Interviewer: The target is the ribosomal silencing factor RsfS: MQNEELVQLAVAALEDMKAKDITVIDVRGKTSVTDFMVIASGTSSRHVKSLADNVLEKVKEQGVRPIGSEGLDSGEWALLDLGDVVVHAMQVATRQFYDLERLWQGAEQSRAQHGGTQGYEPPDFDKE

The starting design is a 64-residue minibinder: SLSTAERVYLMLAQIAFLIYGGLPLSKDEIFDAIVAEVEPDMRFFGASDRSRRRFERQVRRLIQ

The two are predicted to dock like this:
């Protein structure tokens, strides 16, 4: 499945379960780990778990095999690693506290001013 | 191979490097800044000592 199709599938699964504030961040060219980060909010631990479970179910139905997941048991911050897409389903307060989006915005500003990372190449981590 | 959480730590380190790697800082200062950015996430997911050491080696390679 193409990575844009995988993003749309994850977003649709989040919308099905009424996720709040779904944000898609394109991280291509900035990290070697994944292509897209999808962040969504749930209103409770149960809601976060249902968001995560539905994403996993819908991607599996389309033949996508998740690489892994973290945090499903607590329902505070569920991480779903779909390979080309990493989904973050978080309770509202947790999302505000860890604020991954502000780190991203800072990186965008630094990249626009670009001087200190001239010649940056992604490291080779395949041996680790 | 890396776990899901370890992949996320690496992603966040690479993003943080776009910020701190462009500043007039020593390599040790950049290292400390990147670790500080990712430390709350590692604490939240209960990163093992092994995962933390792997992360730090990756950050050292990143800032070389």
């Amino acid at each position: 499945m193409q990575n844009e199709e995988l993003v749309q599938l994850a977003v649709a699964a989040l919308e099905d379960m009424k996720a709040k504030d779904i944000t898609v961040i394109d991280v291509r060219g900035k990290t070697s780990v994944t292509d897209f980060m999808v962040i969504a909010s749930g209103t409770s631990s149960r809601h976060v778990k249902s968001l995560a479970d539905n994403v996993l179910e819908k991607v599996k139905e389309q033949g996508v095999r998740p690489i892994g997941s973290e945090g499903l048991d607590s329902g505070e911050w569920a991480l779903l690693d779909l390979g080309d897409v990493v989904v973050h389903a978080m309770q509202v307060a947790t999302r505000q506290f860890y604020d991954l989006e502000r780190l991203w915005q800072g990186a965008e500003q630094s990249r626009a001013q670009h001087g200190g990372t001239q010649g940056y190449e992604p490291p080779d981590f395949d041996k680790e | 191979s890396l776990s899901t959480a370890e992949r996320v730590y690496l992603m966040l380190a690479q993003i943080a490097f776009l910020i701190y790697g462009g500043l007039p800082l020593s390599k040790d200062e950049i290292f400390d800044a990147i670790v500080a950015e990712v430390e709350p996430d590692m604490r939240f997911f209960g990163a093992s000592d092994r995962s933390r050491r792997r992360f730090e080696r990756q950050v050292r390679r990143l800032i070389q």

Where do they meet?

Designer: Binder helix 1 lies across target strand residues Leu79 and Asp81, the loop from Lys30 to Val33, and helical Leu103 and Trp104. Helix 2 meets the target's Trp77 and Tyr98, and helix 3 its tail around Phe125. All structures and binding changes here are computed, without confirmation by measurement.

Interviewer: Each candidate is compared with the reference, the best design so far. What does F17Y do in helix 1?

Designer: It ranks worse. Both rings rest against target Tyr120, and the added hydroxyl gains no hydrogen bond. The contacts leave the decline unexplained.

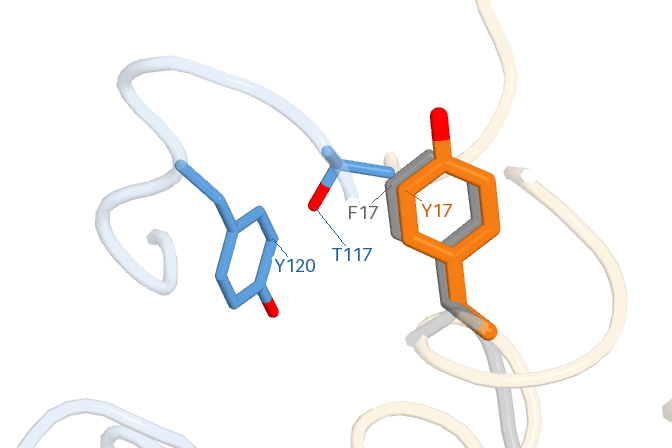
F17Y near target Thr117 and Tyr120, with the old side chain gray, the new one orange and target residues blue. Throughout, dashed lines are the polar contacts of just the one model drawn; only those that persist from model to model count as bonds in the text.

Interviewer: And L12H, in the same helix?

Designer: It underperforms in silico. Leucine packs against target Leu100 and Leu103, whereas histidine only grazes them, and binder Glu37 loses Leu103 too. A polar ring probably suits this greasy patch poorly.

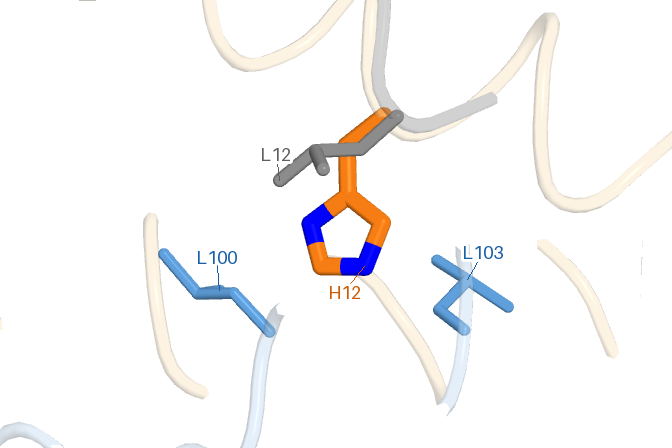
L12H with target Leu100 and Leu103.

Interviewer: What about I15R?

Designer: It ranks far worse. Isoleucine sits against target Leu103 and Trp104, while the arginine candidate has no reliable placement. I infer that a long, charged side chain is unwelcome on that hydrophobic surface.

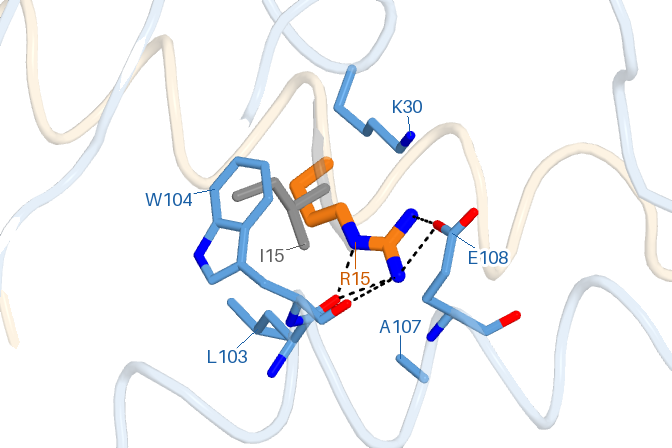
I15R with target Lys30, Leu103, Trp104 and Ala107.

Interviewer: How does Q14T fare?

Designer: It is a much poorer predicted binder. Glutamine hydrogen-bonds to target Thr31 and Ser32, including the Ser32 backbone. With threonine the binding mode is uncertain, so I can only suggest that it is too short to reach this loop.

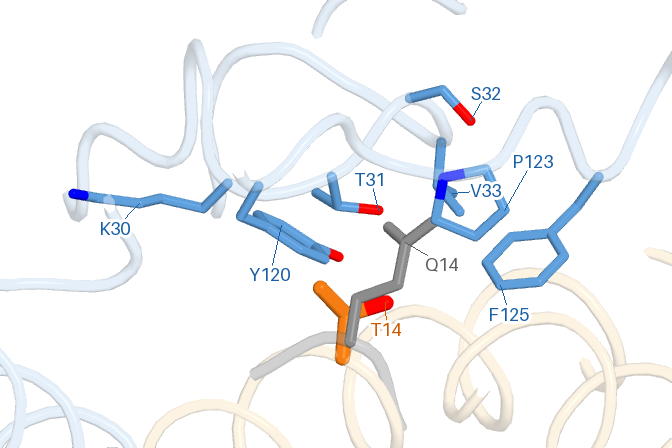
Q14T with target Thr31, Ser32 and neighboring residues.

Interviewer: And L18Q, further along helix 1?

Designer: It is predicted to boost binding and becomes the reference. Glutamine keeps leucine's packing against target Lys30 and Ala107, and adds hydrogen bonds to Thr117 and, through backbone, Ser110. This partly polar spot seems to reward a residue that can both pack and hydrogen-bond.

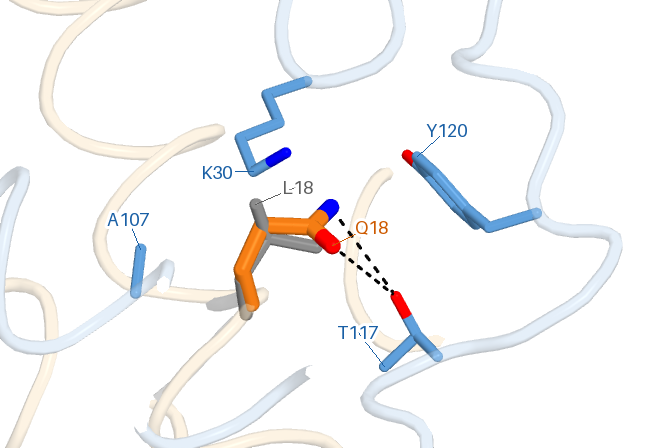
L18Q with target Lys30, Ala107, Thr117 and Tyr120.

Interviewer: What does I15R do with Gln18 in place?

Designer: It again ranks far worse. Arginine keeps target Leu103 and Trp104, adds Lys30 and hydrogen-bonds to the Leu103 backbone. Its neighbors shift, however: binder Gln18 and Ile19 gain other contacts but both lose target Ala107, and Ile19 loses Gly106. Arginine's length, and its charge near Lys30, may outweigh the gains.

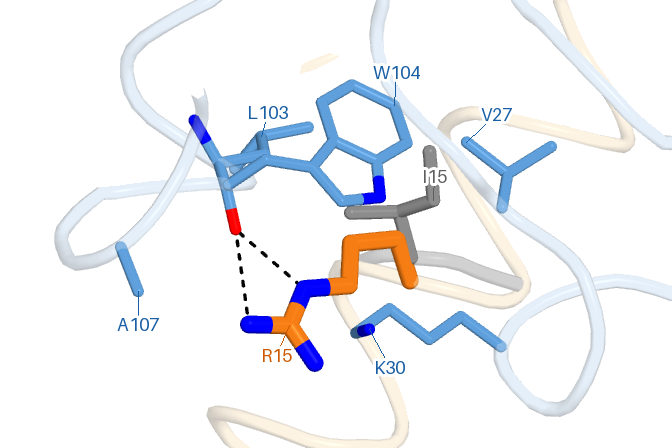
I15R with target Val27, Lys30, Leu103, Trp104 and Ala107.

Interviewer: And L12H on this reference?

Designer: It underperforms badly in silico. Leucine's packing with target Leu100 and Leu103 gives way to glancing contact with those two, Met37 and His88. Binder Glu37 again loses Leu103. Both backgrounds suggest a need for a snug nonpolar side chain.

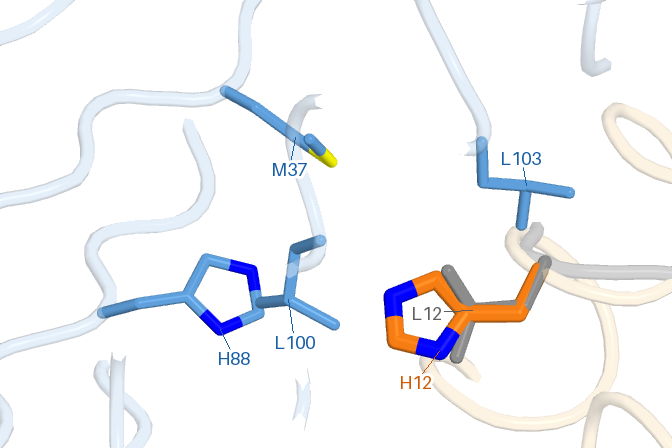
L12H with target Met37, His88, Leu100 and Leu103.

Interviewer: What happens with R43V in helix 2?

Designer: It is predicted to be very damaging. Neither residue makes lasting contact with the target, so the interface offers no explanation. Valine is a poor helix former and might unsettle the neighboring binder Phe44 and Phe45, but that is conjecture.

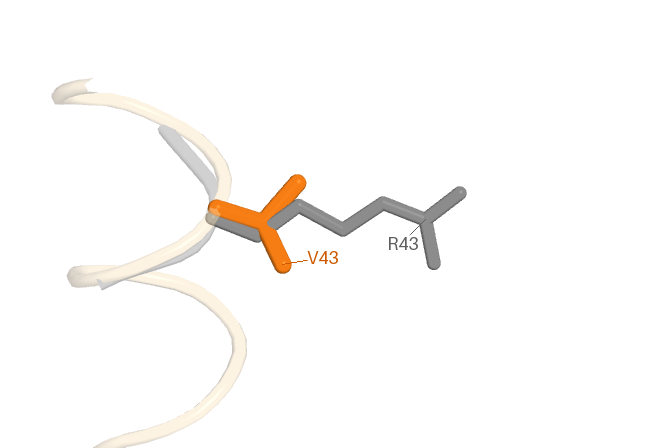
R43V, with no target residue near enough to draw.

Interviewer: And Q58R in helix 3?

Designer: It ranks worse. Either residue lies against target Phe125. Binder Leu62 gains target Pro123, while binder Leu10 loses Val33. That trade may be unfavorable, though the cause is unclear.

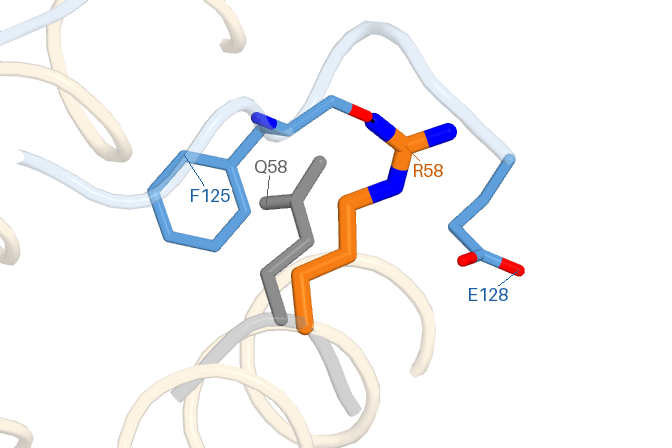
Q58R with target Phe125 and Glu128.

Interviewer: Back in helix 1, what about M11W?

Designer: It is predicted to diminish binding sharply. Tryptophan retains methionine's contacts with target Thr31, Val33 and Met37 and adds Val27, so lost packing cannot account for it. Perhaps flexible methionine fits a space where a rigid double ring causes strain.

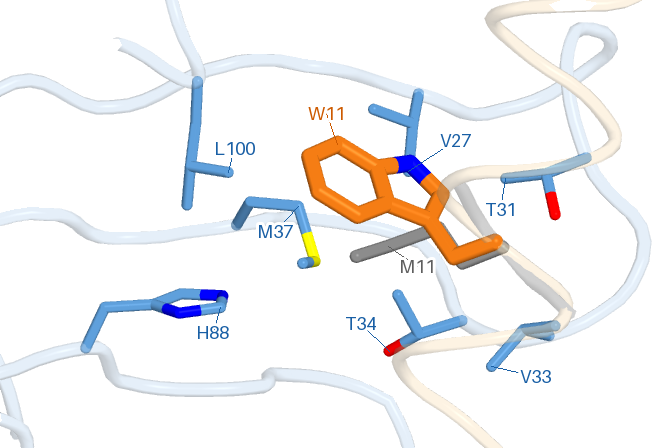
M11W with target Val27, Thr31, Val33, Met37 and nearby residues.

Interviewer: How about T4I, near the start of that helix?

Designer: That candidate ranks far worse. Threonine nestles among target Gly68, Ser69, Glu70, Leu79 and Asp81. The isoleucine version cannot be positioned with confidence, but extra bulk and a missing hydroxyl plausibly suit this largely polar strand surface badly.

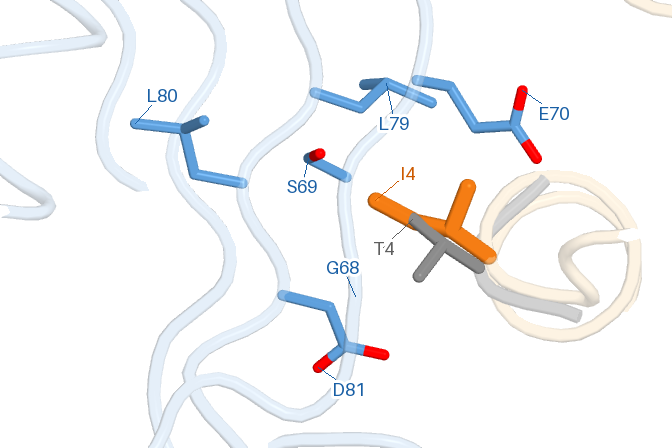
T4I, laid onto the reference pose, with target Gly68, Ser69, Glu70, Leu79 and Asp81.

Interviewer: What does E37F do in helix 2?

Designer: It makes a far poorer predicted binder. Phenylalanine keeps glutamate's contact with target Leu103 and adds Arg102. Although binder Leu62 gains tail contacts, Leu12 loses target Leu100 and Leu103, and Gln18 loses Ala107. The ring may wedge helix 1 away from the target.

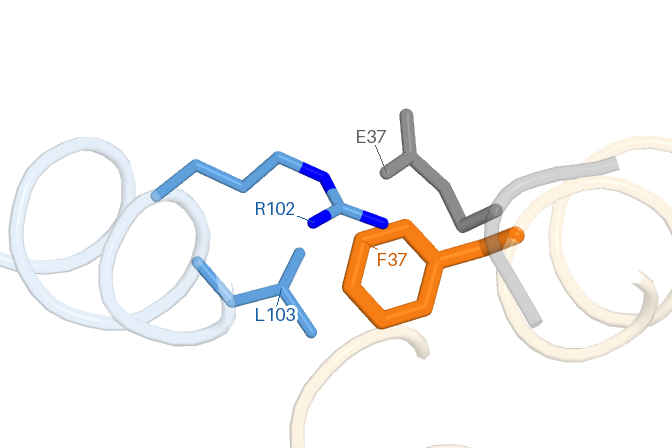
E37F with target Arg102 and Leu103.

Interviewer: And Q14H?

Designer: It is predicted to be tolerated, ranking about level, and the reference stays. Histidine keeps the packing and hydrogen bond with target Thr31 but drops the bonds to Ser32. Those bonds therefore look dispensable, at least when a polar side chain still reaches Thr31.

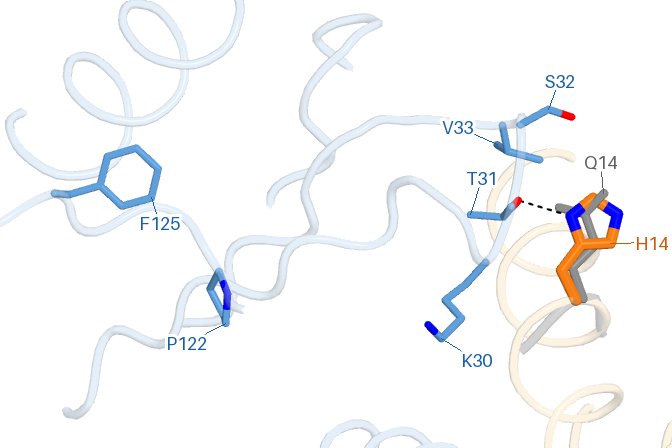
Q14H with target Thr31, Ser32 and neighboring residues.

Interviewer: What about A16V, also in helix 1?

Designer: It underperforms in silico. Alanine just brushes target Leu103, and valine packs against it, but binder Leu12 and Glu37 both lose that leucine. Valine seems to gain its contact by crowding out others.

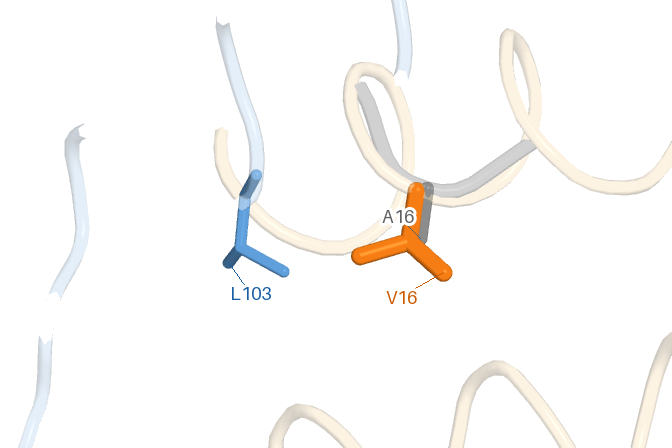
A16V with target Leu103.

Interviewer: And R61N in helix 3?

Designer: It ranks much worse. Arginine forms a salt bridge with target Glu128, hydrogen-bonds to the Asp124 backbone and lies against Phe125. Asparagine holds none of these, presumably lacking both the reach and the charge for this acidic tail.

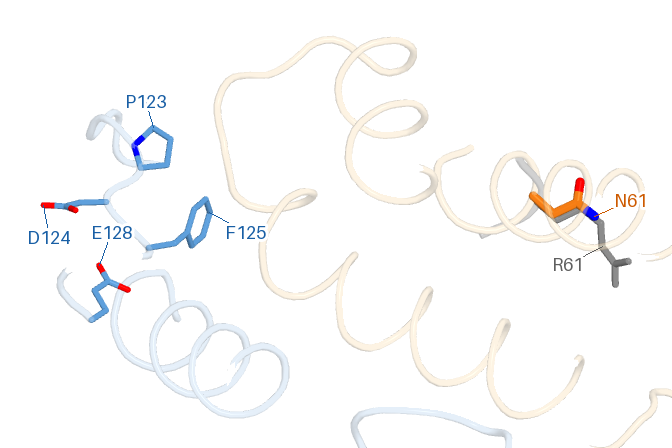
R61N with target Pro123, Asp124, Phe125 and Glu128.

Interviewer: How does L10Y fare in helix 1?

Designer: It is predicted to diminish binding. Leucine packs against target Val33 and Phe125, whereas tyrosine loses Phe125 and only skims Ser32 and Val33. The longer, flat ring probably cannot settle between loop and tail.

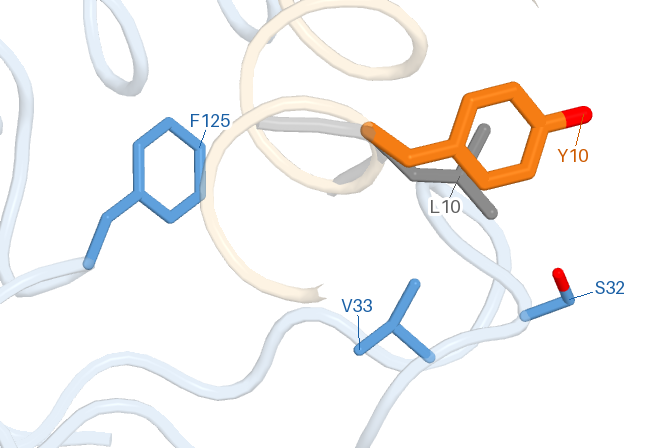
L10Y with target Ser32, Val33 and Phe125.

Interviewer: And Q14E?

Designer: It strongly outperforms the reference in silico and replaces it. Glutamate keeps glutamine's hydrogen bonds to target Thr31 and Ser32, adds one to Tyr120, and gains packing against Ser32, Tyr120 and Phe125. Binder Arg61 also picks up target Lys127, and Leu62 picks up Phe125. Glutamate has glutamine's reach with two accepting oxygens, which may let it tie the target's loop and tail together.

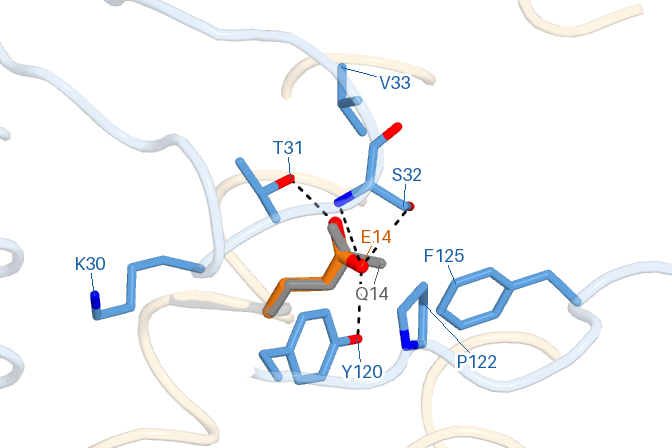
Q14E with target Thr31, Ser32, Tyr120, Phe125 and nearby residues.

Interviewer: Which design is best overall?

Designer: The one carrying L18Q and Q14E, which ranks far better than the start and has a confidently predicted interface: SLSTAERVYLMLAEIAFQIYGGLPLSKDEIFDAIVAEVEPDMRFFGASDRSRRRFERQVRRLIQ

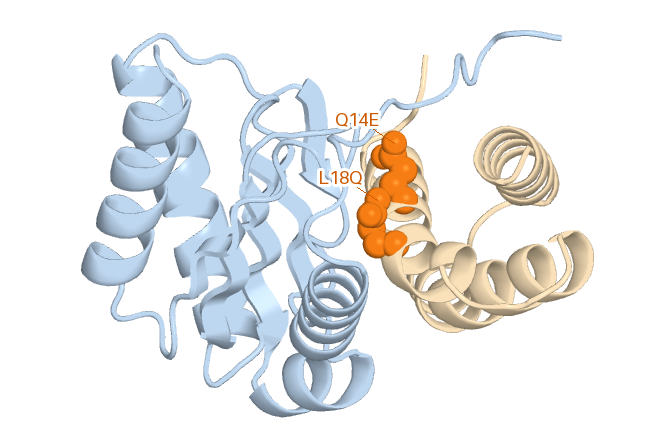
The final complex, with the target pale blue, the binder pale orange and the mutated side chains as orange spheres.

Interviewer: What does this target want from a binder?

Designer: The predictions favor a nonpolar face on helix 1: binder Leu10 and Met11 against target Val33, and Leu12 and Ile15 against the patch formed by Leu100, Leu103 and Trp104. Beside it they favor polar residues with reach, namely glutamate at 14 for target Thr31, Ser32 and Tyr120, and glutamine at 18 near Ala107 and Ser110. They prefer small Thr4 on the strands and long, positive Arg61 at the acidic tail.

Binder Arg7 pairs with target Asp81, and Phe44 and Phe45 cover Trp77, though no candidate tests those positions. Binder Phe17, Arg43 and Gln58 beat their replacements for unclear reasons.

The predictions disfavor histidine at 12, arginine at 15, shorter side chains at 14 and 61, and added bulk at 4, 10, 11, 16 and 37. Here a new contact often comes at the expense of a neighbor's, and both predicted gains add hydrogen bonds while keeping the packing that residue already had.